# Reading the interface between a nanobody and a VOC domain-containing protein

The surface this nanobody covered on its target, a VOC domain-containing protein, was built mostly from loops and helices, with a few strand residues among them. It offered a mixture of acidic, basic and hydrophobic side chains, along with exposed backbone.

Target sequence: MREVPVGSIHHLEIWVPFLERAREEWGWLLGELGYEPFQEWPTGCSWKLNGTYVVVEQTDAITGTSHRRTDPGVNHVAFHAGTRENVDRIRALGADAGWYEMFESKYPHAGGPDHYAAYLLNTDSYEVELVAE

Starting nanobody: QVQLQESGGGLVQPGGSLRLSCTASESVENLFIMGWYRQISGKERELVARIILSDGFKDYSDSVKGRFTITRDNTKNTVYLQMNSLKRGDTAVYYCNAKYATRTTRSEIWGQGTQVTVSS

A model of the two together, with the target as the first chain:
């Protein structure tokens, strides 16, 4: 089927304090998840996978220097990461790309015994969860 | 260049307590994670506890949860590890770790290590 399901996420927009650092970190992660570069403009860029794209932008309206996961708002974003082997692989490489593991002692079942996932935090304190099939 | 100064180790009996401290030199604004790892003799270094400085989230290994507490000093670049109910298996060299980032760089800094020995 080529139709995008009604109610699927069309895009996610992420505001960052330092575009070039965030471009490197998000570009690496999304690239490992199969996203490809999509748009680029002076204050931002995006990556697309099928019908969904992710935007990283440093806007003039931004007022902080770090995301606050524990404020009301977004705690984290979870991605389908494919096989357990692929989750293991991305987890192992993440620190070199600015994605530091949370809940290291509980890997791969920090989310429960039937859930296989890695939880990673970048330098802007955005948390992502990489979930195995 | 950020440096870490550790203190507070020593010899303690099982069931006892110790408090470790770690102070980062001069560069406060760029630190985003600080914490403690330990190396038990014959094993690889492992996470003990860490704190995300922007929001105060704390991450503990299962082996120390409920017994150890990481805190920070709001007026200084210092984190503390309060170690209660110490066991012989907690004997290790404890290393402070800090992660910092500027607009253009990311870096990881390790302390020199502090021996903790739990022995009767």
């Amino acid at each position: 089927m080529r139709e995008v399901p009604v109610g699927s996420i069309h895009h996610l927009e992420i505001w960052v304090p330092f575009l070039e650092r965030a471009r490197e970190e998000w570009g690496w992660l999304l690239g490992e998840l199969g996203y490809e570069p999509f748009q680029e403009w002076p204050t931002g860029c995006s990556w697309k996978l099928n019908g969904t794209y992710v935007v990283v932008e440093q806007t003039d309206a931004i007022t902080g220097t770090s995301h606050r996961r524990t404020d009301p708002g977004v705690n984290h974003v979870a991605f389908h990461a494919g096989t357990r082997e692929n989750v293991d692989r991305i987890r192992a490489l993440g620190a070199d790309a600015g994605w530091y593991e949370m809940f290291e002692s509980k890997y791969p079942h920090a989310g429960g015994p039937d859930h296989y996932a890695a939880y990673l935090l970048n330098t802007d304190s955005y948390e992502v969860e990489l979930v195995a099939e | 260049q950020v440096q870490l100064q550790e203190s507070g180790g020593g010899l303690v009996q099982p069931g006892g307590s110790l408090r470790l401290s770690c102070t980062a030199s001069e560069s406060v604004e760029n630190l985003f994670i600080m914490g403690w790892y330990r190396q038990i003799s014959g094993k690889e270094r492992e996470l003990v506890a860490r704190i995300i400085l922007s929001d105060g989230f704390k991450d503990y290994s299962d082996s120390v949860k409920g017994r150890f507490t990481i805190t920070r000093d709001n007026t200084k670049n210092t984190v503390y590890l309060q170690m209660n109910s110490l066991k012989r298996g907690d004997t290790a060299v404890y290393y402070c770790n800090a992660k910092y980032a500027t607009r253009t760089t990311r870096s990881e800094i390790w302390g020199q290590g502090t021996q903790v020995t739990v022995s009767s």

Nothing was measured in a laboratory: every structure and outcome here was computed. Each variant was made from the best design so far, the incumbent, and compared with it. Replacements are always in the nanobody, and numbering is sequential along each chain rather than by an antibody scheme.

## 1. D55Y and R103G

This pair underperformed badly in silico. Asp55 in CDR2 had formed a salt bridge with target Arg69, and Arg103 in CDR3 had rested against target Phe18. The variant had no reliable binding pose. Losing the charge pair or loosening CDR3 with glycine could each have contributed.

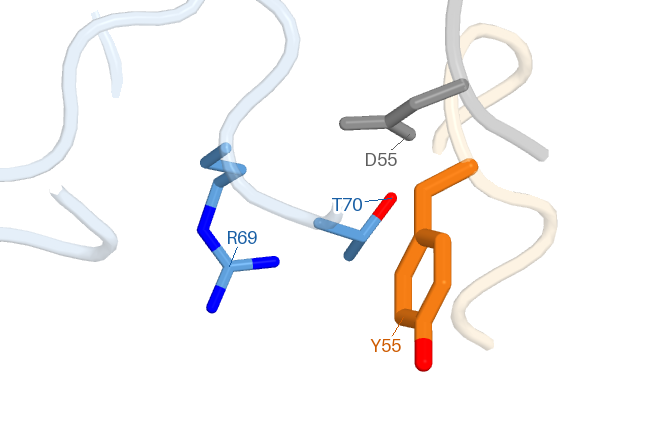
D55Y beside target Arg69 and Thr70, with the old side chain gray, the new one orange and target residues blue. Each close-up shows one of several predicted models, with close polar atoms joined by dashes; the text goes by what most predictions agree on, which may be fewer bonds.

## 2. R106N

Predicted affinity fell with R106N. In CDR3, Arg106 had made salt bridges to target Glu24 and Glu25 while lying against Gly98 and Thr123. Asparagine hydrogen-bonded to target Glu25 and Tyr100 and still touched Thr123, but a short, neutral amide apparently could not substitute for arginine's reach and charge.

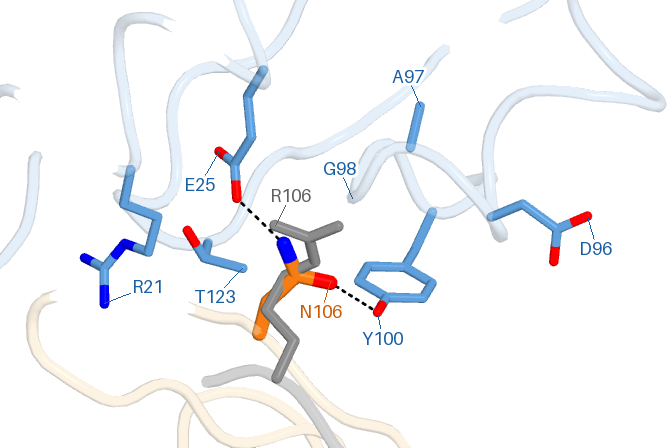
R106N with target Arg21, Glu25, Gly98, Tyr100 and Thr123.

## 3. F32W and F57V

Together, these replacements underperformed in silico. In CDR1, Trp32 kept phenylalanine's contacts with target Tyr100 and Thr123 and added packing and a backbone hydrogen bond at Asn122. In CDR2, Val57 retained target Phe103 but lost Met102, which nanobody Arg50 picked up. Nanobody Asp59 lost its bond to the target Phe103 backbone. The added contacts did not ensure a better design.

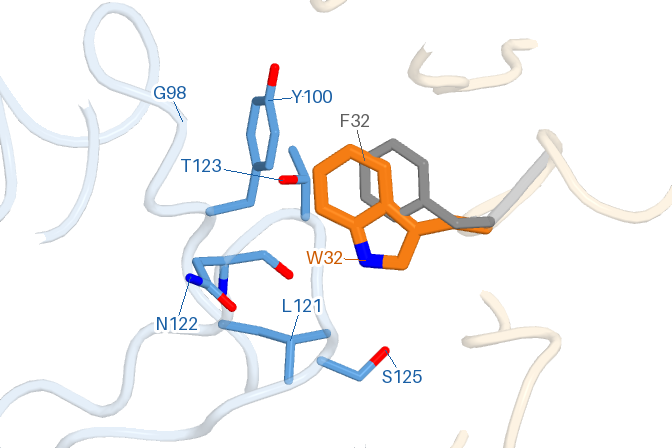
F32W near target Tyr100, Asn122 and Thr123.

## 4. I33K

I33K sent predicted affinity sharply down. Ile33 in CDR1 had only grazed target Leu121, yet with lysine no credible complex emerged. A charged side chain may be poorly tolerated beside that hydrophobic residue, or isoleucine may help shape the loop.

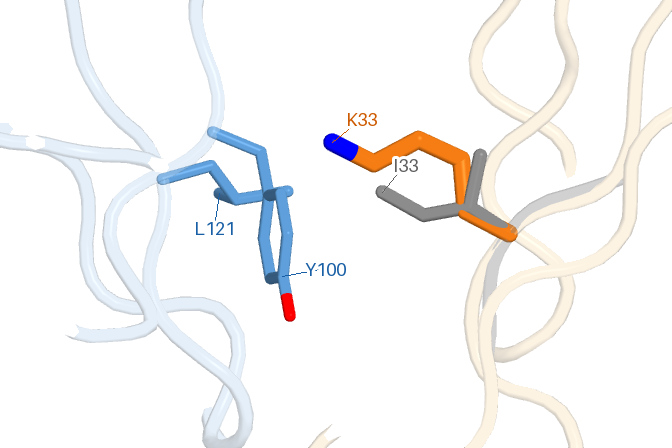
I33K laid onto the incumbent's pose, near target Tyr100 and Leu121.

## 5. F32L and R106P

The incumbent outperformed this variant in silico. Leu32 preserved the contacts with target Tyr100 and Thr123. Pro106 sat against target Gly98, Tyr100 and Thr123, but could not supply arginine's salt bridges. Elsewhere, framework Tyr37 and Leu47 reached target Glu104 and Ser105, while Asp59 lost its bond to the target backbone. The missing charge was a plausible cause, though F32L was not tested alone.

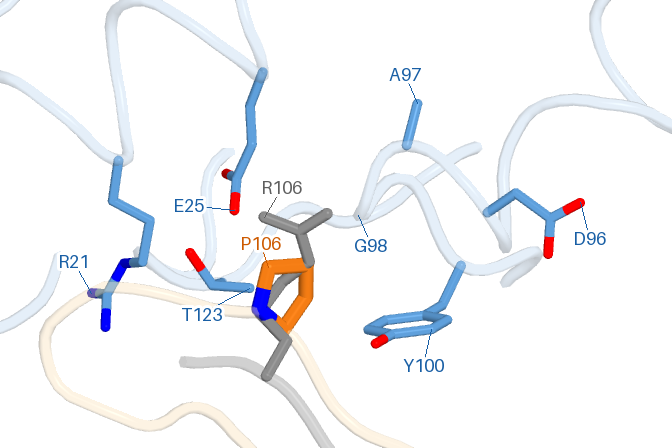
R106P with target Glu25, Gly98, Tyr100 and Thr123.

## 6. F57E and R103A

Predicted affinity rose with this pair, which became the incumbent. Glu57 still touched target Phe103 but gave up Met102, and Ala103 stayed against target Phe18. Nanobody Arg50 shifted its hydrogen bond from the target's Glu101 backbone to that of Met102, and Asp59 shifted from the Phe103 backbone to that of Ser105. Neither replaced position seemed to need its large side chain, although the gain could not be assigned to either one.

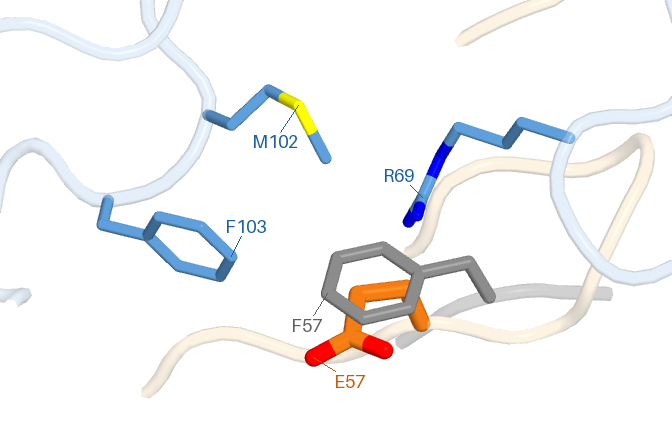
F57E near target Arg69, Met102 and Phe103.

## 7. R106Y

Tyrosine at position 106 underperformed in silico. It hydrogen-bonded to the backbone of target Asp96, Ala97 and Gly98, where arginine had bonded only to Asp96, and it kept the packing against Gly98 and Thr123. The salt bridges to target Glu24 and Glu25 disappeared, however. As with asparagine, neutral hydrogen bonds seemed a poor exchange for a positive charge facing an acidic helix.

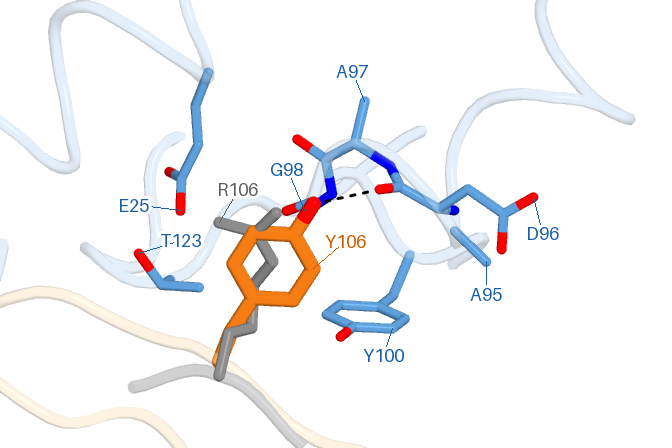
R106Y with target Glu25, Asp96, Ala97, Gly98 and Thr123.

## 8. E57I and A103D

These two replacements lowered predicted affinity. Ile57 still met target Phe103, Asp103 still met target Phe18, and nanobody Arg50 regained its bond to the target Glu101 backbone. The contacts did not explain the decline, though a carboxylate beside an aromatic ring may have been unfavorable.

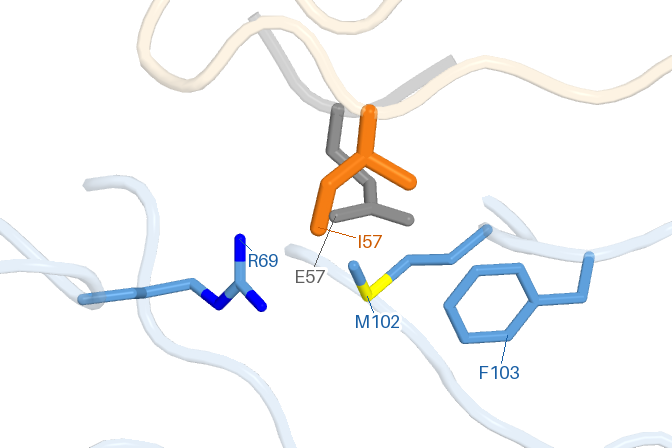
E57I near target Arg69, Met102 and Phe103.

## 9. D59V and A101S

Predicted affinity dropped steeply for this variant. Asp59 in CDR2 had touched target Phe103, hydrogen-bonded to Glu104 and Ser105, and formed a salt bridge with Lys106. Ala101 in CDR3 had leaned on target Thr123. No dependable pose remained. Valine cannot reproduce aspartate's polar network, which made it the likelier cause, but the serine's effect was not isolated.

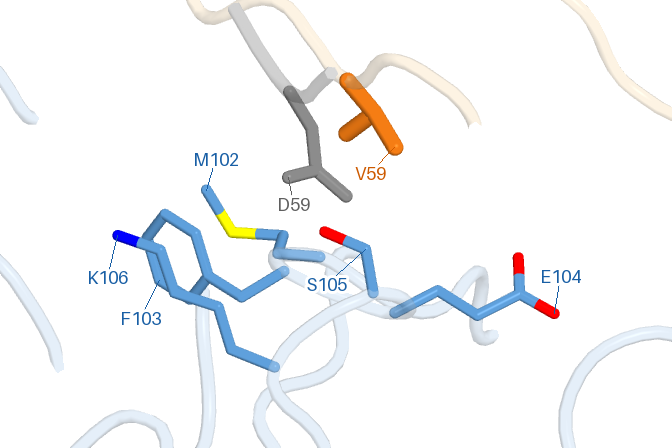
D59V beside the target stretch from Met102 to Lys106.

## 10. D59P and K99Q

This combination fell far short of the incumbent in silico, and its placement on the target was uncertain. Proline removed the carboxylate facing target Ser105 and Lys106 and may also have distorted the nanobody backbone. Glutamine replaced a CDR3 lysine that had lain against target Tyr100. Either change could have mattered.

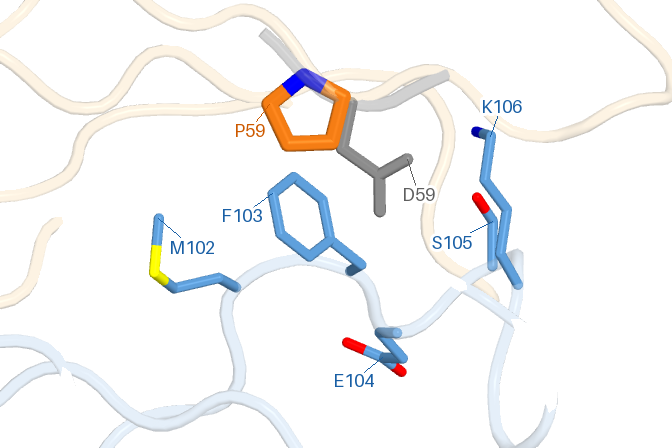
D59P laid onto the incumbent's pose, beside target Met102 through Lys106.

## 11. F32I and S54V

The variant outperformed the incumbent in silico and took its place. Ile32 kept target Thr123 but let go of Tyr100. In CDR2, Ser54 had been only brushing target Ser125, and valine also lightly touched Ser66, His67 and Arg68. Nanobody Asp59 lost its bonds to the target's Glu104 and Ser105 backbone. These contacts offered no clear reason for the gain, and neither replacement was tested alone.

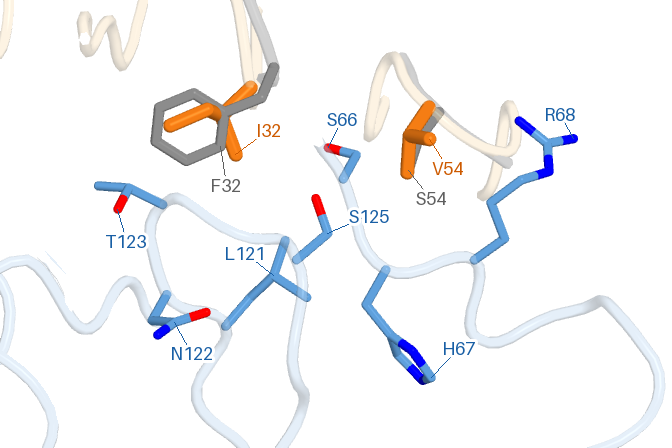
F32I and S54V with target Ser66, His67, Arg68, Thr123 and Ser125.

## 12. R50D and D59R

Reversing these two CDR2 charges caused a large fall in predicted affinity, leaving no trustworthy pose. Arg50 had donated a hydrogen bond to the target Met102 backbone, a role that aspartate's carboxylate cannot fill. Arginine at position 59 would face target Lys106 with a like charge where there had been a salt bridge. The swap preserved net charge but probably mismatched both sites.

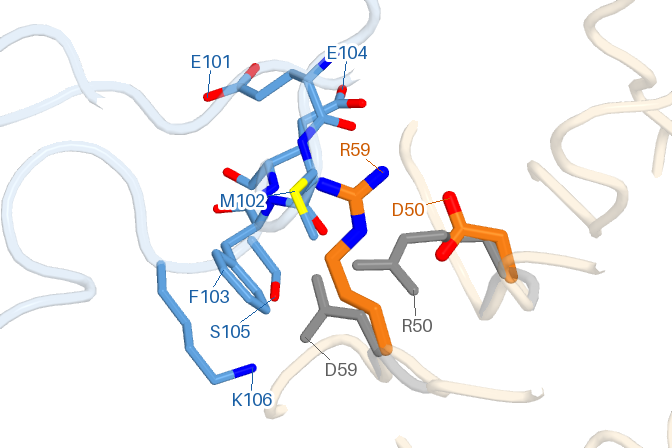
R50D and D59R laid onto the incumbent's pose, beside target Glu101 through Lys106.

## 13. M34V

M34V raised predicted affinity and was carried forward. Neither methionine nor valine at this CDR1 position made steady contact with the target, but the backbone of framework Tyr60 gained a hydrogen bond to target Lys106. Position 34 usually points into a nanobody's core, so valine may have acted indirectly by adjusting how the loops sat.

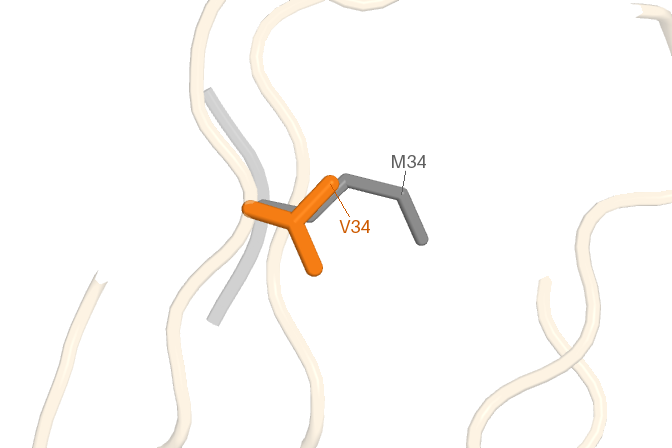
M34V, with no target residue close enough to be drawn.

## 14. I52M and D55W

In silico, this CDR2 pair underperformed by a wide margin. Met52 kept target Leu121 and added Met102. Trp55 lay against target Arg69, but aspartate's salt bridge to it and contact with Thr70 were gone. Despite some new contacts elsewhere, nanobody Tyr37, Val54 and Asp59 lost polar links to target Glu104, Arg68 and Lys106, respectively. The bulkier side chains may have shifted the whole interface.

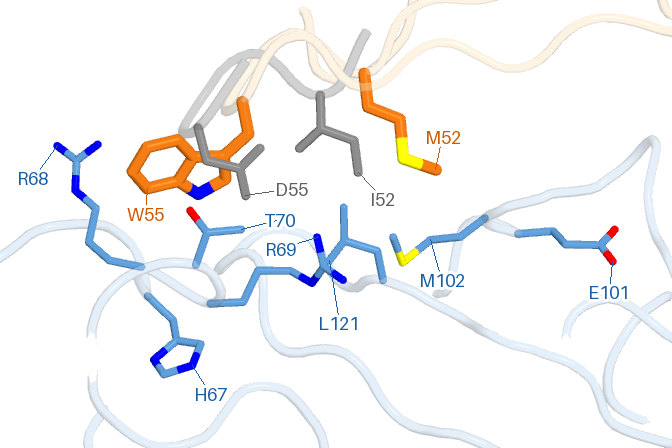
I52M and D55W with target Arg68, Arg69, Thr70, Met102 and Leu121.

## 15. I33F and R106Y

A steep loss of predicted affinity followed these replacements, with no convincing pose. Ile33 had by now settled against target Leu121, and Arg106 had paired with target Glu25. R106Y alone had caused a milder decline in an earlier incumbent, suggesting that phenylalanine added to the damage, perhaps through crowding.

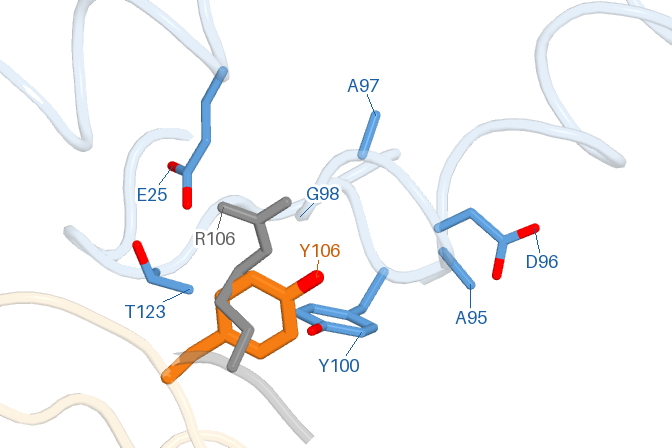
R106Y with target Glu25, Asp96, Ala97, Gly98 and Thr123.

## The final design

Variant 13 was the best overall, carrying F32I, M34V, S54V, F57E and R103A. It far outperformed the starting nanobody in silico, and its interface was predicted with confidence.

Final nanobody: QVQLQESGGGLVQPGGSLRLSCTASESVENLIIVGWYRQISGKERELVARIILVDGEKDYSDSVKGRFTITRDNTKNTVYLQMNSLKRGDTAVYYCNAKYATATTRSEIWGQGTQVTVSS

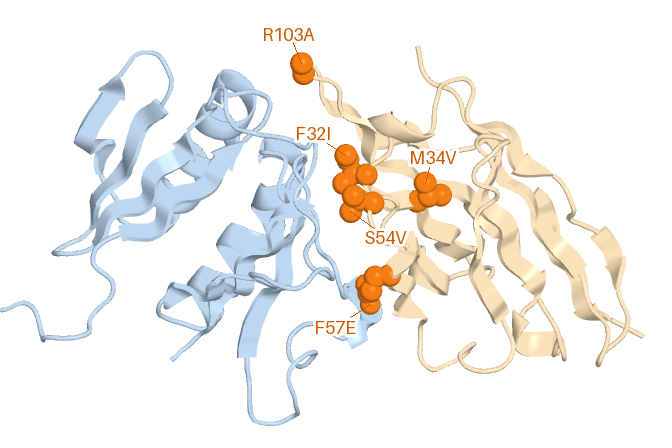
The final complex, with the target pale blue, the nanobody pale orange and side chains that differ from the start as orange spheres.

## What this target wants from a binder

The predictions favored three charge pairs: nanobody Arg106 with target Glu25, Asp55 with target Arg69, and Asp59 with target Lys106. Every variant that replaced one of these nanobody residues underperformed, although only position 106 was tested alone. Nanobody Arg50, Val54 and Thr102 added hydrogen bonds to target Met102, Arg68 and Arg21, and framework Tyr37 and Tyr60 bonded to target Glu104 and Lys106.

Between these polar anchors, the predictions favored modest hydrophobic side chains: Ile33 and Ile52 against target Leu121, Ile32 and Ala101 against target Thr123, and Ala103 against target Phe18. Valine at position 34 helped without steady target contact, while Glu57 and Val54 arrived only in successful pairs.

The changes to avoid, on this computed evidence, were neutralizing or reversing the anchoring charges, putting lysine or probably an aromatic ring at position 33, and trading a salt bridge for extra packing or neutral hydrogen bonds.